The starting design is a nanobody, a single antibody domain, directed at the flagellar protein FliL from Nitrincola. It sits against a helix of the target and two neighbouring loops. Nothing described here has been made or assayed: the structures and the effects on binding are all computed.

Target sequence: MKLRLLLGLALILCVGQAQAQEYPGYVELKPFTTNFGQVQSGPLRFVKAEVTLQVAENGSRLDVDKHLPHIRNELVFLFLEQGERDLSTIESQSLLAQKALNSVQRLLIEETGAPQISDLFFTSLVAQ

Starting design: EVQLVESGGGLVQAGGSLRLSCVASGIDISGYFIAWYRQPPGNERDWVATIAGDVTGLADSVKGRFTVSRDNAKNTLYLQMNSLEPEDTATYYCWDFLNDIWGQGTLVTVSS

Predicted starting complex, target first:
């Protein structure tokens, strides 16, 4: 009885290992705060962002990780071009996420030869 | 079925030039991410160049010497290689990122 239970457990472990190799690749940027809008006379405006990248099926997690500082800089530059309306609704945040995805994919094509990611999510985006 | 066929490889002296072709079938290259890779003898495949829409990427080791282009009417990707060095000796492949399809490769040998 105990010997048959051990064989059943070993089979479960083998199946679990195979499934773990097919998980989707997600990379979370550390939360960051940056200015938004064009810098002019007046008070600085800030946005706090939490961003998750989905690694594409044929993408390289390592190439994404290696370029996280460049990806953050790209997002900071993108936010400098945004106004309050671009950050205020679910629809405007969705449009911004698509623009961010395109910008990051272009950066990664230029630096690594492939877009590497298939999607970009704002898991939090709060103007301060 | 997606297929990629490389051609144009051969023996060339250092400082020379060569143009490689990658002919695609089963896809329209204008809508896809196709990249050039190379595998030096006894080494792993390395990225060389990519063209995707209006974006071009080149590995640092080939910047200023290689250019990538395409001819959509011929469904063909090109790699123009100038100022060739012995270190450019490799089998050159094209790769379809979305479908994970490789060509069979074309050998480039650069003699000193």

Residues are numbered sequentially along each chain, not by an antibody scheme. From CDR2, the binder's V55 lies on target R106, I109 and E110, and its D54 forms a salt bridge with R106. Binder F33, in CDR1, touches target I109 and P115. Binder T50 hydrogen-bonds to the backbone of target G113, while framework residue W47 covers target E111 to G113.

In CDR3, binder F97 spans both target loops, meeting A56, N58 and G59 on one and A114 and P115 on the other. The backbones of binder F97 and L98 hydrogen-bond to target N58, and binder D100 rests against it.

Each mutant carries one or more swaps in the binder and is compared with the template, the best design up to that point.

## Mutant 1: G53P and V55F

With G53P and V55F in CDR2, the modelled interface improves. Position 53 has no lasting contact with the target as either glycine or proline. F55 keeps the valine's contacts with target R106 and I109 but gives up E110.

The binder also shifts. Its W47 leaves target E111 and T112 for I109, its T50 moves its packing from target G113 to I109, and its W95 reaches target A114. Gathering more side chains around the hydrophobic I109 may be the benefit, and proline may stiffen the loop, but the two effects cannot be separated. Both swaps enter the template.

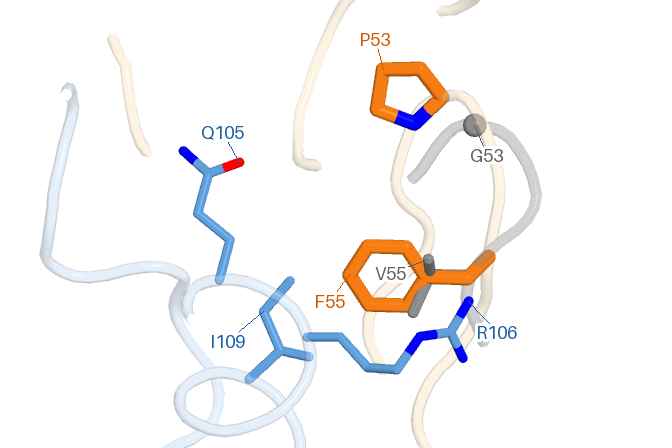
V55F and G53P near target Q105, R106 and I109, with the old binder laid onto the new pose; old side chains are gray, new ones orange and target residues blue. These views use one predicted model apiece and draw its polar contacts as dashes; only those that persist from model to model count as bonds in the text.

## Mutant 2: T50I and D54S

Predicted affinity decreases sharply when T50I is paired with D54S, and the mutant has no reliable placement on the target. In the template, T50 touches target I109 and hydrogen-bonds to the G113 backbone, whereas D54 now only grazes target N102 and R106. Isoleucine adds bulk and removes a hydroxyl, and serine removes a charge. Either could be responsible, and neither is kept.

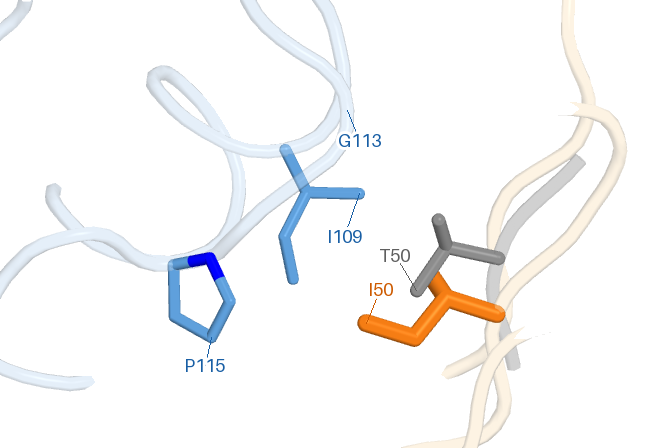
T50I, shown with target I109, G113 and P115.

## Mutant 3: N99T

N99T, in CDR3, is predicted to be neutral. Neither asparagine nor threonine makes a steady contact with the target, so there seems little to gain or lose from this exchange of small polar residues. The template retains N99.

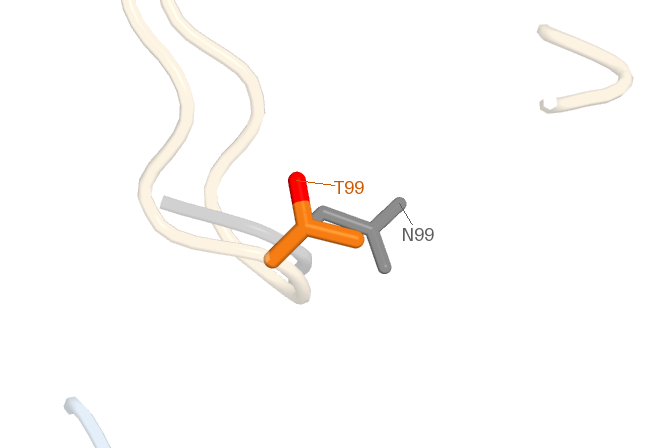
N99T, with no target residue near enough to be drawn.

## Mutant 4: L98N

The single CDR3 swap L98N increases predicted affinity. L98 has no persistent target contact in the template, while N98 restores the backbone hydrogen bond to target N58 seen in the starting design. Since the bond uses the binder's main chain, the side chain probably acts indirectly. Asparagine may favor a suitable loop shape, and it tolerates solvent better than leucine. N98 is carried forward.

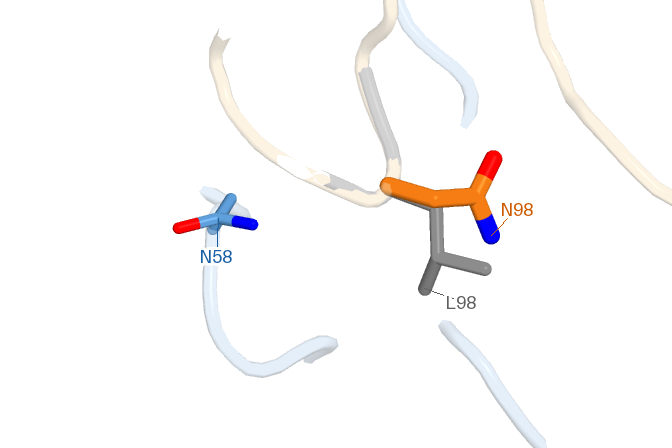
L98N beside target N58.

## Mutant 5: F55I and N99T

The modelled interface deteriorates with F55I and N99T together. I55 meets the same target residues as F55, namely Q105, R106 and I109, and position 99 only brushes target N58 before and after. The contacts therefore do not explain the decline. The earlier neutral result for N99T points tentatively to F55I in this setting, although that result predates N98. The template is unchanged.

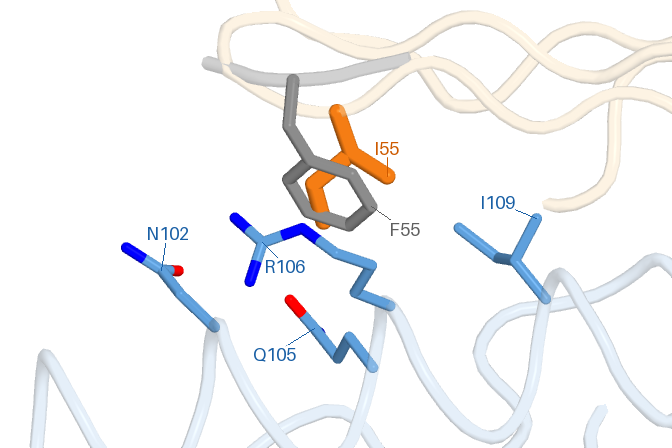
F55I among target N102, Q105, R106 and I109.

## Mutant 6: T50L

On its own, T50L is predicted to be strongly deleterious, leaving no dependable binding pose. The threonine sits between target I109 and the G113 backbone, packing on one and hydrogen-bonding to the other. Leucine is larger and has no polar group to offer. The likely lesson, which also fits T50I, is that this spot suits a compact polar residue better than extra hydrocarbon. T50 stays.

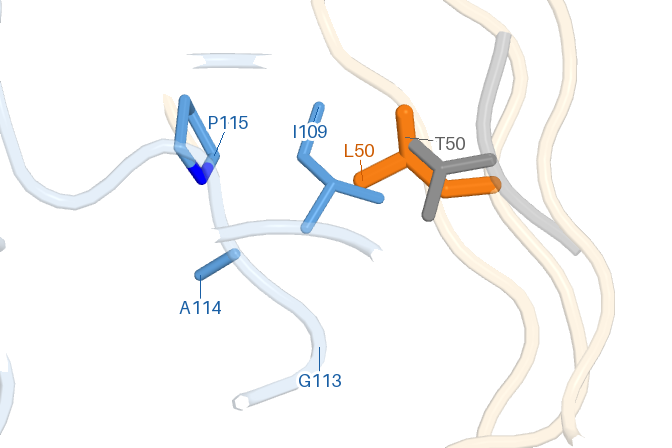
T50L with target I109, G113, A114 and P115.

## Mutant 7: F33G and D54N

Combining F33G with D54N causes a large decrease in predicted affinity, and the binder no longer docks convincingly. Glycine removes the ring that lies on target Q105, I109 and P115, presumably leaving a gap between helix and loop. D54 hydrogen-bonds to target N102 in this template. Asparagine could in principle do the same, but it lacks the negative charge near target R106. The loss cannot be divided between the swaps, and both are dropped.

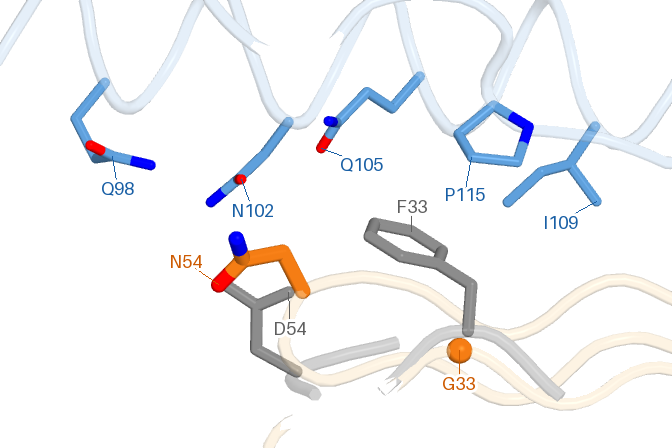
F33G and D54N laid onto the template's pose, with target Q98, N102, Q105, I109 and P115.

## Mutant 8: T50Q and F97N

With T50Q and F97N, the modelled interface deteriorates severely. No trustworthy pose remains. F97 normally covers target A56, N58, G59, A114 and P115, a mostly small-residue surface well suited to a flat ring. Asparagine could preserve the backbone bond to N58 but hardly that coverage. Glutamine at 50 remains polar, yet may be too long for the space by target I109 and G113. Neither swap is retained.

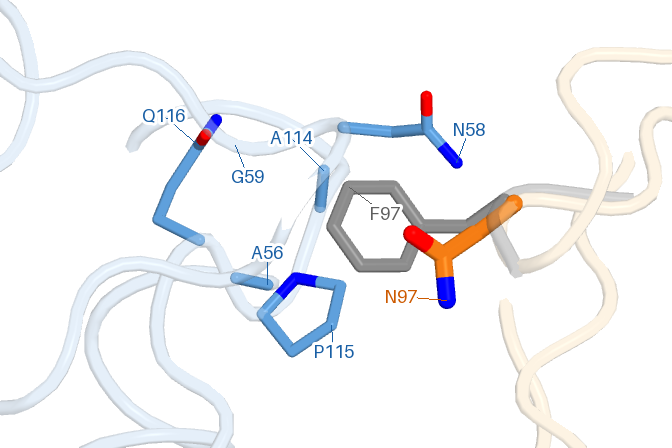
F97N laid onto the template's pose, with target A56, N58, G59, A114, P115 and Q116.

## Mutant 9: F33W and D54S

The pair F33W and D54S is predicted to be highly deleterious, and the binder's position becomes uncertain. Tryptophan puts a larger ring where F33 meets target Q105, I109 and P115. Serine may be too short to reproduce D54's hydrogen bond to target N102. Both explanations are plausible, and the template keeps F33 and D54.

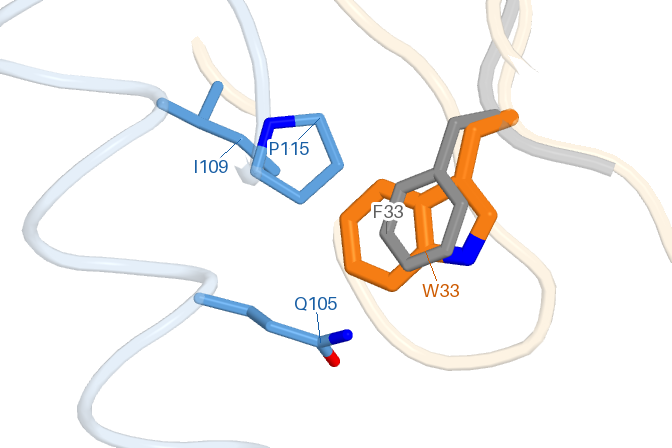
F33W against target Q105, I109 and P115.

## Mutant 10: F33W

Predicted affinity also decreases steeply with F33W alone. Again there is no credible pose, so this swap could account for the previous result without any help from D54S. Aromatic character is evidently not enough at 33. Together with the glycine mutant, this suggests that the space by target I109 and P115 fits a ring of phenylalanine's size. The swap is discarded.

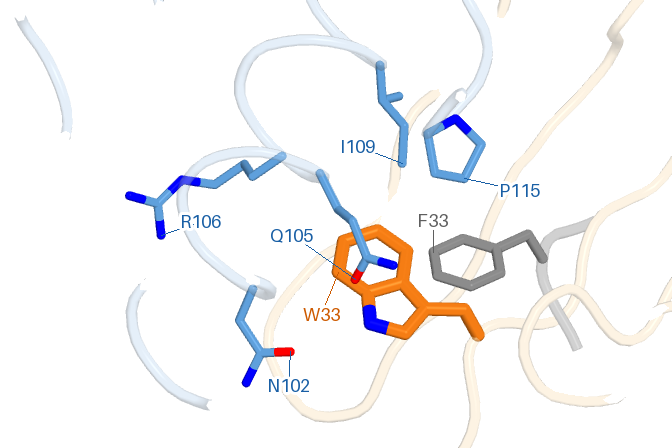
F33W with target N102, Q105, R106, I109 and P115.

## Mutant 11: T50Q, D54Q, W95Q and F97V

The modelled interface deteriorates greatly under T50Q, D54Q, W95Q and F97V, with no well-defined complex. Two aromatic side chains go at once: W95 from target A114, and F97 from its seat across both loops. The glutamines at 50 and 54 also alter the residues that bond to target G113 and N102. With so much disturbed, no single swap can be blamed, and none is adopted.

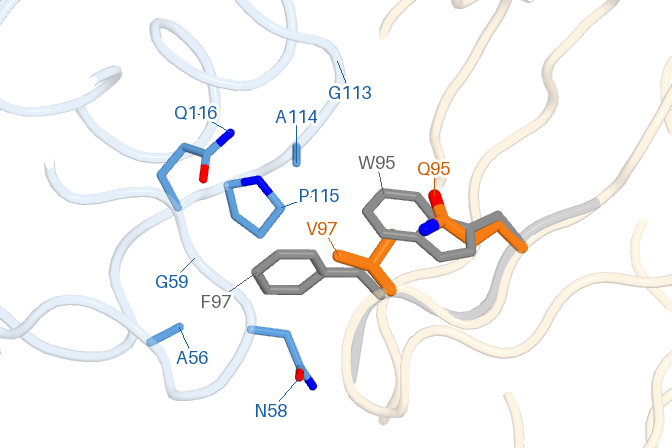
F97V and W95Q laid onto the template's pose, with target A56, N58, G59, G113, A114, P115 and Q116.

## Mutant 12: G57L and N99S

Together, G57L and N99S are predicted to be beneficial. G57, in CDR2, scarcely reaches target I109, whereas L57 lies against R106, I109 and E110. Leucine suits this stretch of helix because it can pack on both the isoleucine and the hydrocarbon stems of the charged residues. S99 skims target N58 just as N99 does. The new packing is the likelier source of the gain, though G57L is not tried alone. Both swaps join the template.

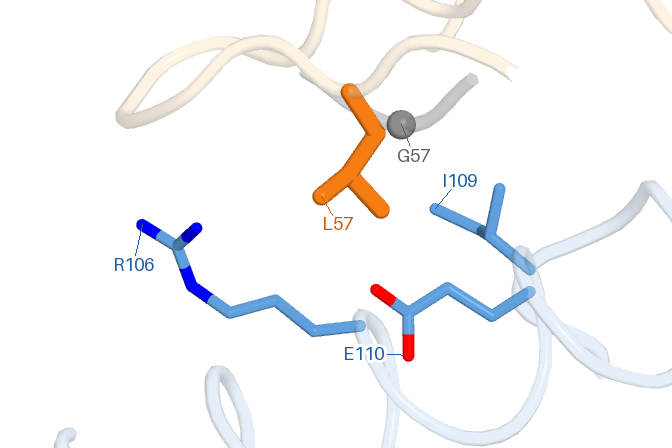
G57L alongside target R106, I109 and E110.

## Mutant 13: S99T and D100E

S99T with D100E brings a large decrease in predicted affinity, and the model cannot place the binder with assurance. Both original residues make only glancing contact with target N58, so the contacts do not account for a loss this size. Threonine at 99 is tolerated in an earlier template, which casts some suspicion on the longer glutamate, perhaps through the shape of CDR3. The template keeps S99 and D100.

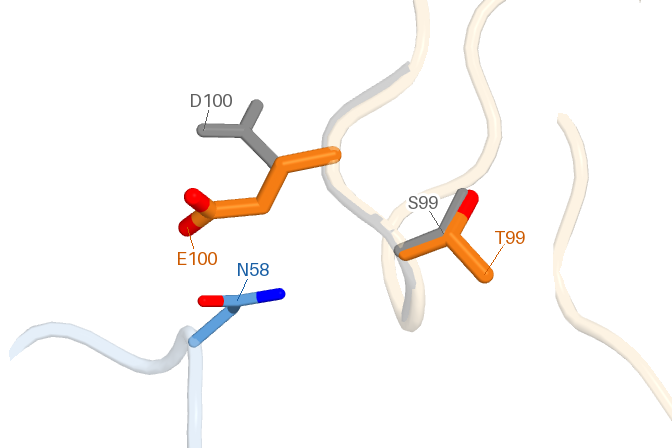
D100E and S99T laid onto the template's pose, near target N58.

## Mutant 14: Y32H, F55I, T56I and S99T

The modelled interface improves with Y32H, F55I, T56I and S99T. Position 32 has no steady target contact in either form, and 99 still just brushes target N58. I55 holds target R106 and I109 but loses F55's contact with N102, and I56 loses T56's faint touch on R106.

The new contacts arise elsewhere: binder D54 gains a backbone hydrogen bond to target R106, and binder D100 packs against target N58. This suggests a small resettling of the loops that no one swap can claim. I55 and T99 also appear together in the less favorable mutant 5, so their effect may depend on neighbours such as L57. All four swaps enter the template.

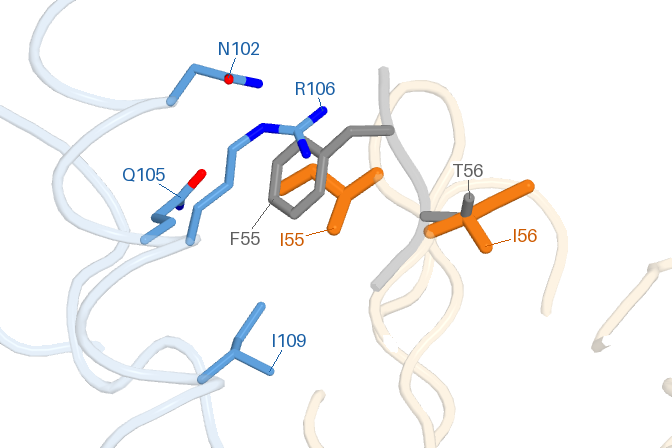
F55I and T56I with target N102, Q105, R106 and I109.

## Mutant 15: I56V, L57I, F97S and D100E

Predicted affinity decreases drastically with I56V, L57I, F97S and D100E, and no settled pose emerges. I56 has no steady contact to lose, but isoleucine at 57 reshapes the side chain lying on target R106, I109 and E110. Serine at 97 removes the ring spanning both loops, which now also reaches target Q116, and glutamate lengthens the residue against target N58. Losing the ring is a plausible cause, but D100E also features in an earlier large loss. The template stands.

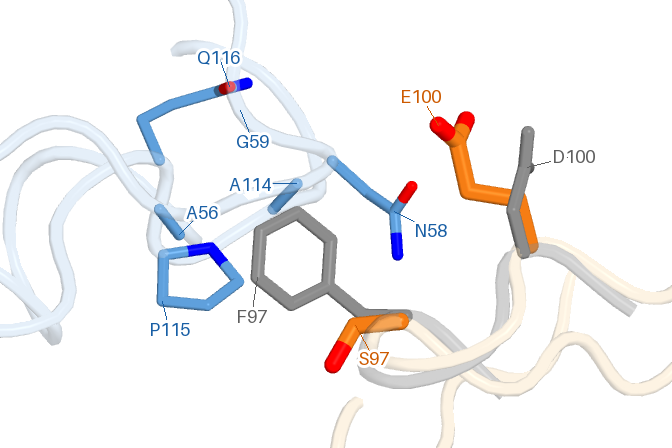
F97S and D100E laid onto the template's pose, with target A56, N58, G59, A114, P115 and Q116.

## Mutant 16: F33E, T50D, D54R and N98S

The set F33E, T50D, D54R and N98S is predicted to be severely deleterious. This mutant, too, lacks a reliable pose. The first two swaps put negative charges where F33 and T50 pack on hydrophobic target I109. D54R replaces the residue bonded to target N102 and R106 with a positive charge that R106 may repel. N98S could affect the backbone bond to target N58. Their separate effects are unknown, and all are left out.

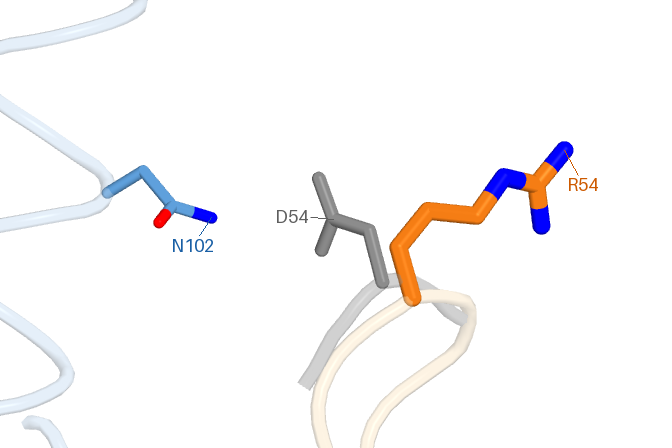
D54R laid onto the template's pose, beside target N102.

## The resulting design

The best design overall is mutant 14, which differs from the start by Y32H, G53P, V55I, T56I, G57L, L98N and N99T. Its modelled interface is greatly improved over the starting one and is predicted with confidence.

Final design: EVQLVESGGGLVQAGGSLRLSCVASGIDISGHFIAWYRQPPGNERDWVATIAPDIILLADSVKGRFTVSRDNAKNTLYLQMNSLEPEDTATYYCWDFNTDIWGQGTLVTVSS

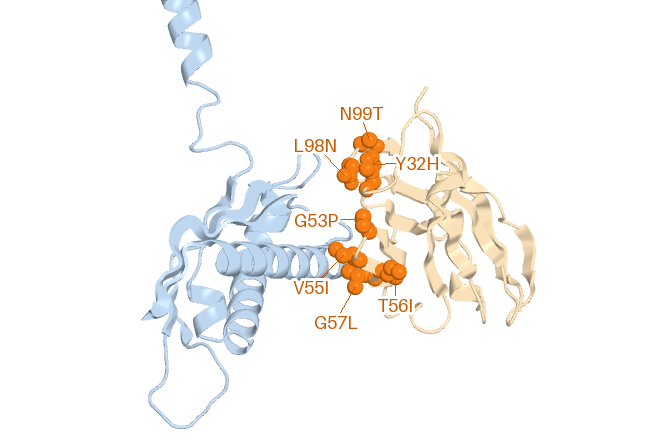
The whole final complex, with the target pale blue, the binder pale orange and the side chains that differ from the start as orange spheres.

## What FliL wants from a binder

The predictions favor close, largely hydrophobic packing around target I109, supplied by binder F33, W47, T50, I55 and L57. They favor phenylalanine at 33 and the compact threonine at 50, where tryptophan and leucine respectively are each enough to lose the pose. T50's size may matter more than its hydrogen bond, since in the final model it is binder Y37 that bonds to the target G113 backbone. Along the helix, leucine at 57 appears useful, while 55 accepts phenylalanine or isoleucine depending on context.

On the target loops, the models favor aromatic cover from binder F97 and W95, with the backbones of F97 and N98 bonded to target N58. They also favor keeping binder D54, bonded to target N102 and R106, and D100 beside N58. Every mutant altering 54, 95, 97 or 100 is predicted to be much weaker, although none of these positions is changed alone.

Binder positions 32, 53, 56 and 99 make little direct contact and look the most open to variation. The changes to avoid, on these predictions, are extra bulk at 33 or 50 and, less certainly, new charges against target I109 or removal of the rings at 33 and 97.